# Tuning a nanobody against Gar1, mutation by mutation

The target is the H/ACA RNA-protein complex protein Gar1 from Hadesarchaea archaeon.

Target sequence: MKAAGKLLHVTPTGGICKFEIEPRMGQPVLDREGRRIGNVTDIFGPVKHPYVKIKPAKGIQLKELVGKSVFV

Starting nanobody, numbered sequentially along the chain: QVQLQESGGGLVQPGGSLRLSCAASGSSFPILAMGWYRQDPGKGRELVALIDDGGYITYAGSVKGRFTISRDNAKNTVYLEMSSLKPEDTAVYYCNAEYDRGYSPNERFWGQGTQVTVSS

Co-folded model of the target and the binder:
Amino acid sequence: MKAAGKLLHVTPTGGICKFEIEPRMGQPVLDREGRRIGNVTDIFGPVKHPYVKIKPAKGIQLKELVGKSVFV
Amino acid sequence: QVQLQESGGGLVQPGGSLRLSCAASGSSFPILAMGWYRQDPGKGRELVALIDDGGYITYAGSVKGRFTISRDNAKNTVYLEMSSLKPEDTAVYYCNAEYDRGYSPNERFWGQGTQVTVSS
């Protein structure tokens, strides 16, 4: 797995990340330990450095991950 | 009770191949993801490969191009085809499965582990 970006903040419908790579819709997003934390539900903004919304996996507390790197 | 049964580990020479299997049983809840993690003594477990229920696959960078993960949903079984094995691939390999628990948080289960040893 490789570093994809960082989790910036949490909204009621998911986490907003800033990516350095282009993800795919539905793609799993992992923490540094390789645990699946959610999946991509929206991609917007610049093509090369998109904003990426993720829906958390049930039981994941995204607020604890704000400011941390996310992986694909 | 969920049980994960690994098989296929063993001793192999560098450059060799092994196929690991892991069968999940004991629950009718959907399996959202299955994968392989490995652990050296005194270290934490690291991801080797993960496959989700949509067919998305993630590999650790160190195994990409050498290992192939696949899943047989009818058998609730995940496989790891390991080729071009190196001494640094020596580890205990653990199967992991993440289950959908309906209204409850998802739950992850581990197998007992299978030893892979790559040595001349």

Every structure and every effect on binding described here is a computed prediction, not a measurement.

## Round 1: P105D and N106D

What happens when two neighbouring CDR3 residues become aspartate?

Result: The pair is predicted to diminish binding sharply. In the starting design, our first reference, P105 rests on Gar1's G59, while N106 lies against Gar1's K58 and shares a backbone hydrogen bond with it. The variant cannot be placed reliably on the target. Acids near a lysine sound attractive, but this loop may depend more on shape than on added charge.

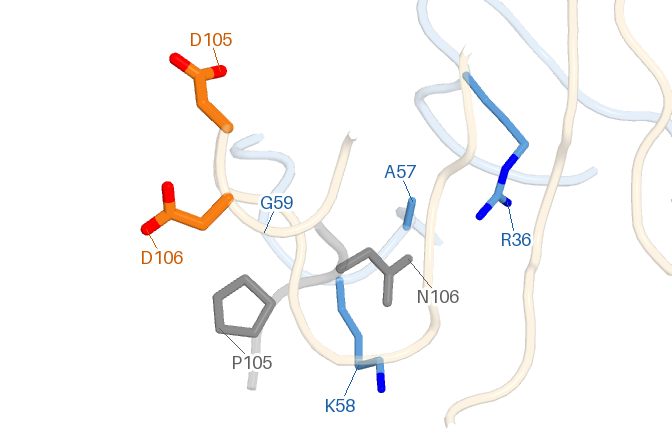
P105D and N106D laid onto the earlier pose near Gar1's K58 and G59, with old side chains in gray, new ones in orange and target residues in blue. Throughout, dashed lines are the polar contacts of just the one model drawn; the discussion ignores those that don't recur across predictions.

## Round 2: Y56F

Does the hydroxyl on this CDR2 tyrosine matter?

Result: Removing it is expected to enhance affinity, and Y56F joins the reference. The tyrosine covers Gar1's R24, G26, Q27 and P28 and hydrogen-bonds to the backbone of M25. Phenylalanine gives up that bond but keeps the packing. The ring seems to be the valuable part, and the hydroxyl's bond may not repay the cost of shedding water.

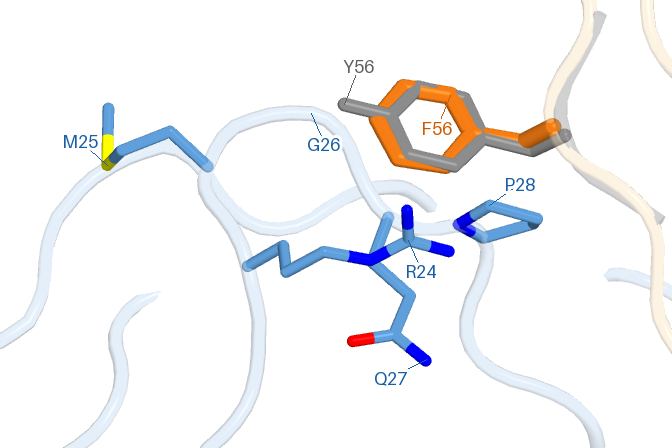
Y56F beside Gar1 residues R24 to P28.

## Round 3: N106Y

How does an aromatic ring fare at CDR3 position 106?

Result: A large reduction in affinity is expected. N106 holds Gar1's K58 through both packing and a backbone hydrogen bond, whereas the tyrosine variant has no dependable binding geometry. Although tyrosine has the same backbone atoms, changing the side chain may disturb the loop conformation that presents them.

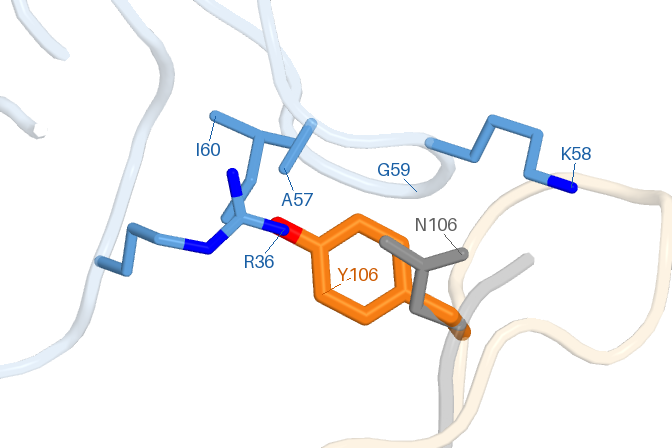
N106Y laid onto the earlier pose, with Gar1's R36 and A57 to I60.

## Round 4: F56L and R108P

What follows from leucine in CDR2 and proline in CDR3?

Result: Together they are predicted to diminish binding severely. In the reference, F56 covers the Gar1 stretch around G26 and P28, and R108 leans on Gar1's R35 despite their shared positive charge. No trustworthy complex emerges for the variant. Leucine offers less flat surface and proline constrains the backbone, so either could be responsible.

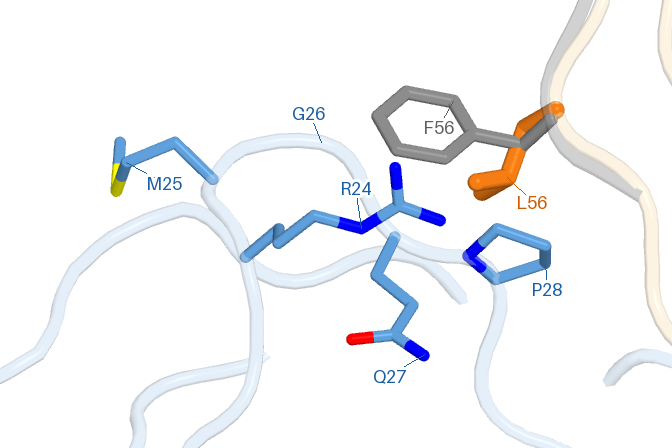
F56L laid onto the earlier pose beside Gar1's R24 to P28.

## Round 5: F56Y and N106D

What if tyrosine returns to position 56 while 106 becomes aspartate?

Result: This combination is expected to reduce affinity greatly. The reference sets F56 against Gar1's R24 to P28 stretch and N106 against K58, but the variant's placement is uncertain. Restoring tyrosine makes this simply the starting design plus N106D, so that one mutation is enough to unsettle the original complex. Its contacts with K58 apparently need the neutral amide.

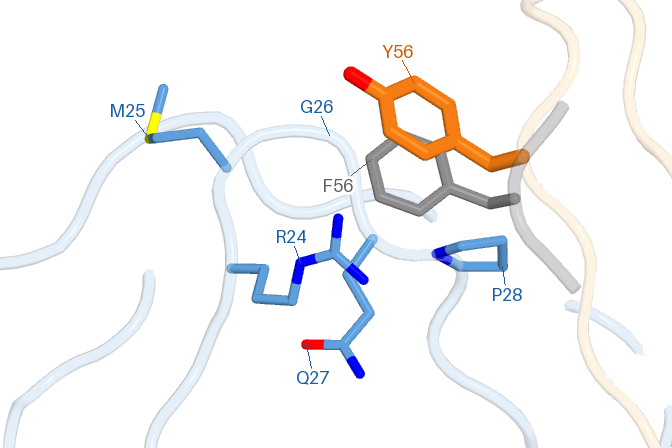
F56Y with Gar1's R24, M25, G26, Q27 and P28.

## Round 6: F56S and Y59K

How does CDR2 respond to a serine and a lysine in place of two aromatics?

Result: The mutations are predicted to diminish binding heavily. F56 normally supplies broad packing, and Y59 makes a backbone hydrogen bond with Gar1's M1. Neither replacement can be assigned reliable contacts. Serine is probably too small to stand in for the ring, though the lysine may contribute too.

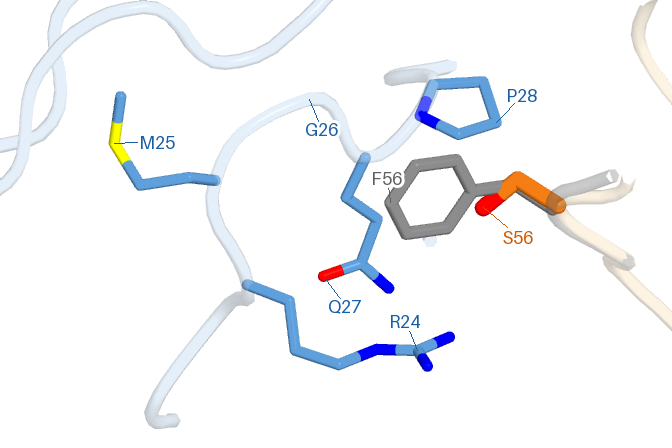
F56S laid onto the earlier pose near Gar1's R24 to P28.

## Round 7: A33T and P105Y

What do larger side chains do at these CDR1 and CDR3 positions?

Result: Affinity is expected to be much reduced. A33 has no consistent contact with the target, while P105 sits on Gar1's G59. The variant finds no convincing way to dock. Losing proline's rigidity could loosen CDR3, but threonine might also disturb the nanobody's own packing.

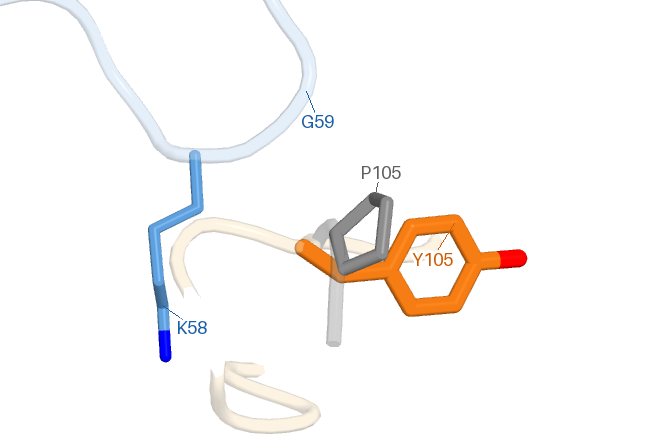
P105Y laid onto the earlier pose next to Gar1's K58 and G59.

## Round 8: R108F

What happens when a CDR3 arginine that faces a target arginine turns aromatic?

Result: R108F is predicted to diminish binding dramatically. R108 lies against Gar1's R35, so phenylalanine might seem a way to remove repulsion, yet the modelled complex becomes unreliable. Arginines can stack and offer several hydrogen bond donors, which may outweigh the charge penalty. Nearby like charges are not automatically a defect.

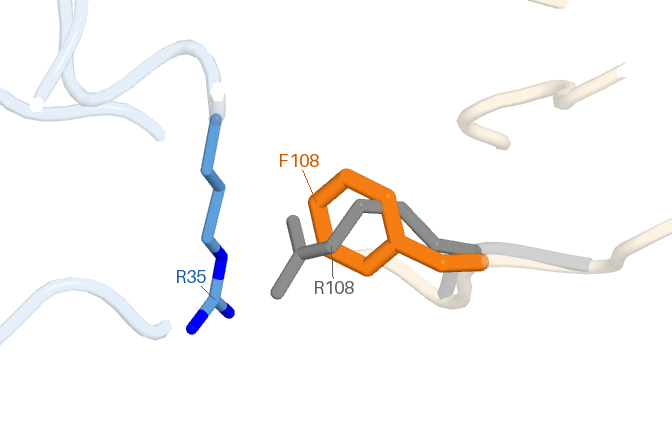
R108F laid onto the earlier pose beside Gar1's R35.

## Round 9: D100Q and Y103R

How does a more positive CDR3 fare?

Result: A steep reduction in affinity is expected. D100 forms a salt bridge with Gar1's K58, and Y103 makes no lasting target contact. With both changed, the binding arrangement is unresolved. Glutamine cannot supply the bridge's negative charge, and arginine adds positive charge near a basic patch, so both are plausible causes.

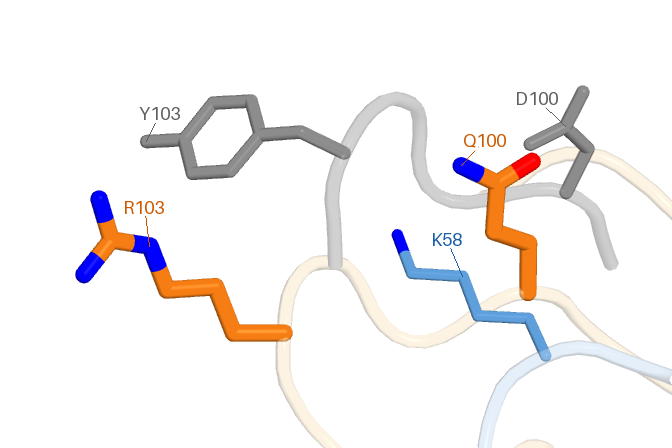
D100Q and Y103R with Gar1's K58.

## Round 10: G54R and Y103D

What comes of adding an arginine to CDR2 and an aspartate to CDR3?

Result: The pair is predicted to boost binding, and both mutations enter the reference. Neither original residue touches Gar1 consistently. Afterwards R54 only grazes Gar1's G26, and D103 still has no regular partner, so the contacts do not explain the gain. A more negative CDR3 might suit the basic surface around K58, but neither mutation is tested alone.

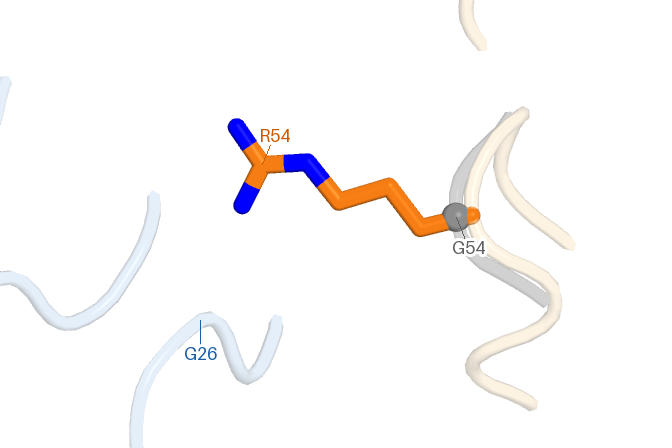
G54R near Gar1's G26.

## Round 11: S104T and N106D

How does aspartate at 106 behave alongside threonine at 104?

Result: These CDR3 mutations are expected to reduce affinity substantially. In the reference, S104 brushes Gar1's K58 and N106 engages it closely. The variant has no credible docked position, as with every replacement of N106 so far. That pattern points toward N106D and leaves the effect of S104T unknown.

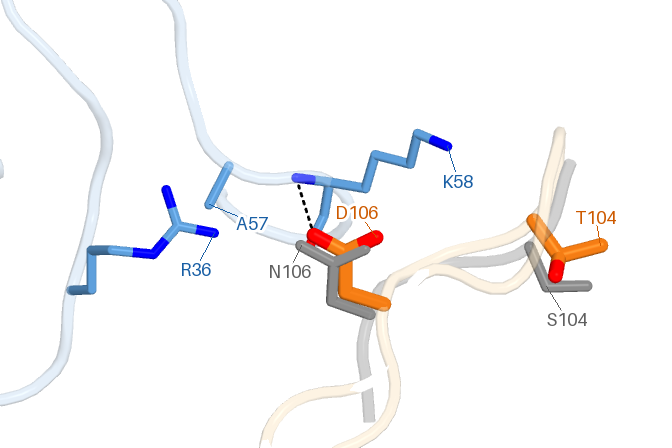
S104T and N106D with Gar1's R36, A57 and K58.

## Round 12: L32Y and Y59E

What about tyrosine in CDR1 together with glutamate in CDR2?

Result: The two are predicted to diminish binding by a wide margin. L32 makes only glancing contact with Gar1's R36, and Y59 bonds to M1 through its backbone. The variant's interface cannot be pinned down. Tyrosine could crowd R36, or glutamate could unsettle the backbone at 59, and this round cannot separate the two.

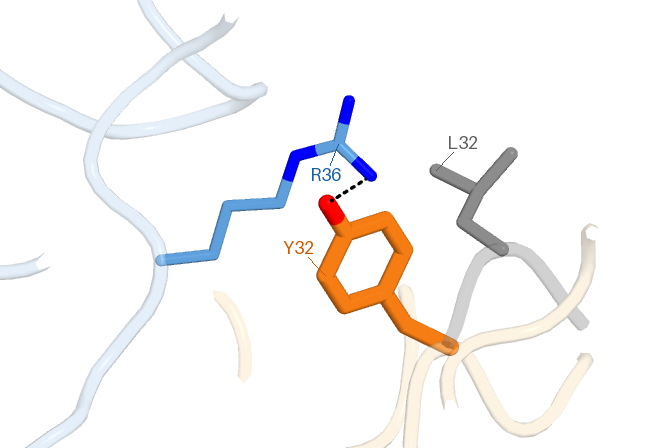
L32Y near Gar1's R36.

## Round 13: I57T and T58V

What happens when adjacent CDR2 residues trade polar and nonpolar character?

Result: The exchange is expected to enhance affinity, so the reference takes on both mutations. Position 57 has no stable target contact before or after. T58 touches Gar1's M1, while V58 reaches M1, L30 and V72, although the nanobody's D52 loses its packing against P28. Valine replaces threonine's hydroxyl with a methyl, which plausibly suits this greasy patch, but I57T may share the credit.

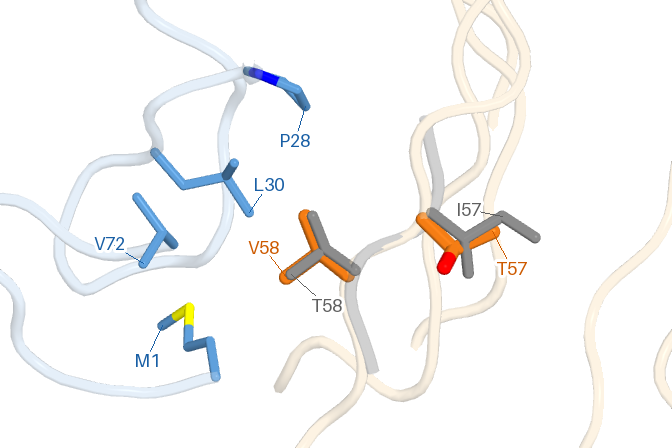
I57T and T58V with Gar1's M1, P28, L30 and V72.

## Round 14: D52W

How does tryptophan fare at CDR2 position 52?

Result: D52W is predicted to diminish binding drastically. The aspartate sits just within reach of Gar1's G26, P28 and N39, and the tryptophan variant settles into no clear complex. Light contact need not mean spare room: the large ring may push the two surfaces apart.

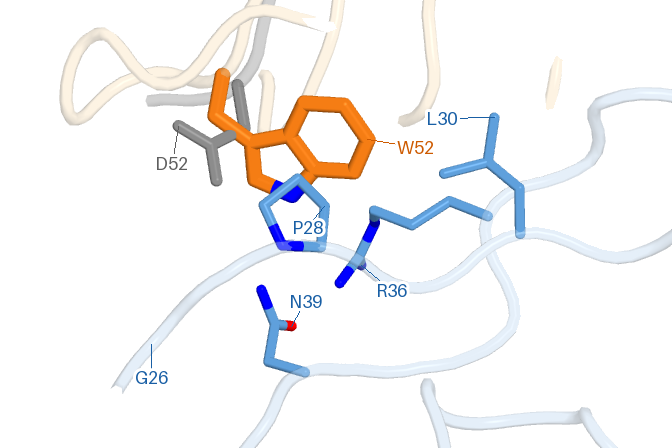
D52W laid onto the earlier pose among Gar1's G26, P28, L30, R36 and N39.

## Round 15: F56L and D103E

What does leucine at 56 do when paired with a longer acid at 103?

Result: Affinity is expected to be reduced, and the reference stands. L56 keeps Gar1's G26 and P28 but loses the R24 and Q27 contacts that F56 makes. E103 skims K58, where D103 has no steady partner.

Elsewhere, the nanobody's L47 gains contact with Gar1's L30, its L50 and D52 meet P28, and V58 loses M1. The interface seems to shift around the smaller side chain without making up the loss, though D103E may also play a part.

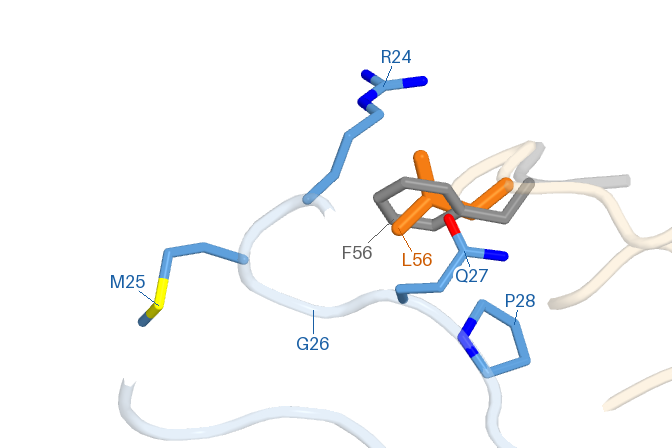
F56L beside Gar1's R24 to P28.

## Round 16: Y59F

Does the hydroxyl matter on CDR2's Y59?

Result: Binding is predicted to stay about the same, so tyrosine is retained. F59 makes the same backbone hydrogen bond with Gar1's M1 as Y59. That contact does not involve the hydroxyl, which probably explains why removing it matters so little.

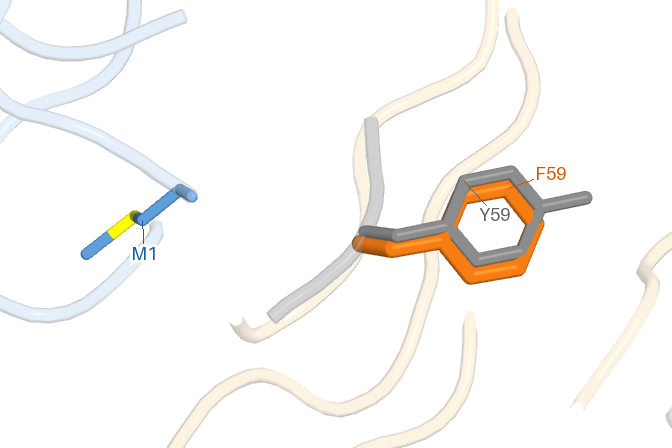
Y59F next to Gar1's M1.

## The final design

The best design is the reference from round 13, carrying G54R, Y56F, I57T, T58V and Y103D. Together these are predicted to boost binding greatly over the start, with a confidently modelled interface.

Final sequence: QVQLQESGGGLVQPGGSLRLSCAASGSSFPILAMGWYRQDPGKGRELVALIDDRGFTVYAGSVKGRFTISRDNAKNTVYLEMSSLKPEDTAVYYCNAEYDRGDSPNERFWGQGTQVTVSS

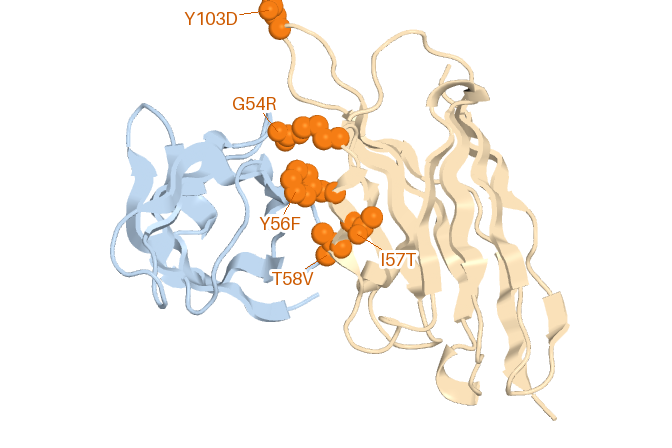
The final complex, with Gar1 in pale blue, the nanobody in pale orange and the side chains that differ from the start as orange spheres.

## What Gar1 wants from a binder

In CDR2, the predictions favor hydrophobic packing: phenylalanine at 56 across Gar1's R24, G26, Q27 and P28, and valine at 58 against M1, L30 and V72. Position 59 bonds to M1 through its backbone and accepts either tyrosine or phenylalanine. The framework adds Y37 on Gar1's G34 and L47 on M1.

In CDR3, they favor acids facing Gar1's basic residues, with E98 bridging to R36 and D100 to K58. The backbones of G102 and N106 also hold K58, and P105 rests on G59. R108 is worth keeping, since in the final model it lies against R35 and hydrogen-bonds to the backbone of R36.

The clearest things to avoid are aspartate or tyrosine at 106, phenylalanine at 108 and tryptophan at 52. With less certainty, because they were tested only in pairs, the predictions also disfavor shrinking F56, replacing P105, neutralizing D100 and putting a charge at 59.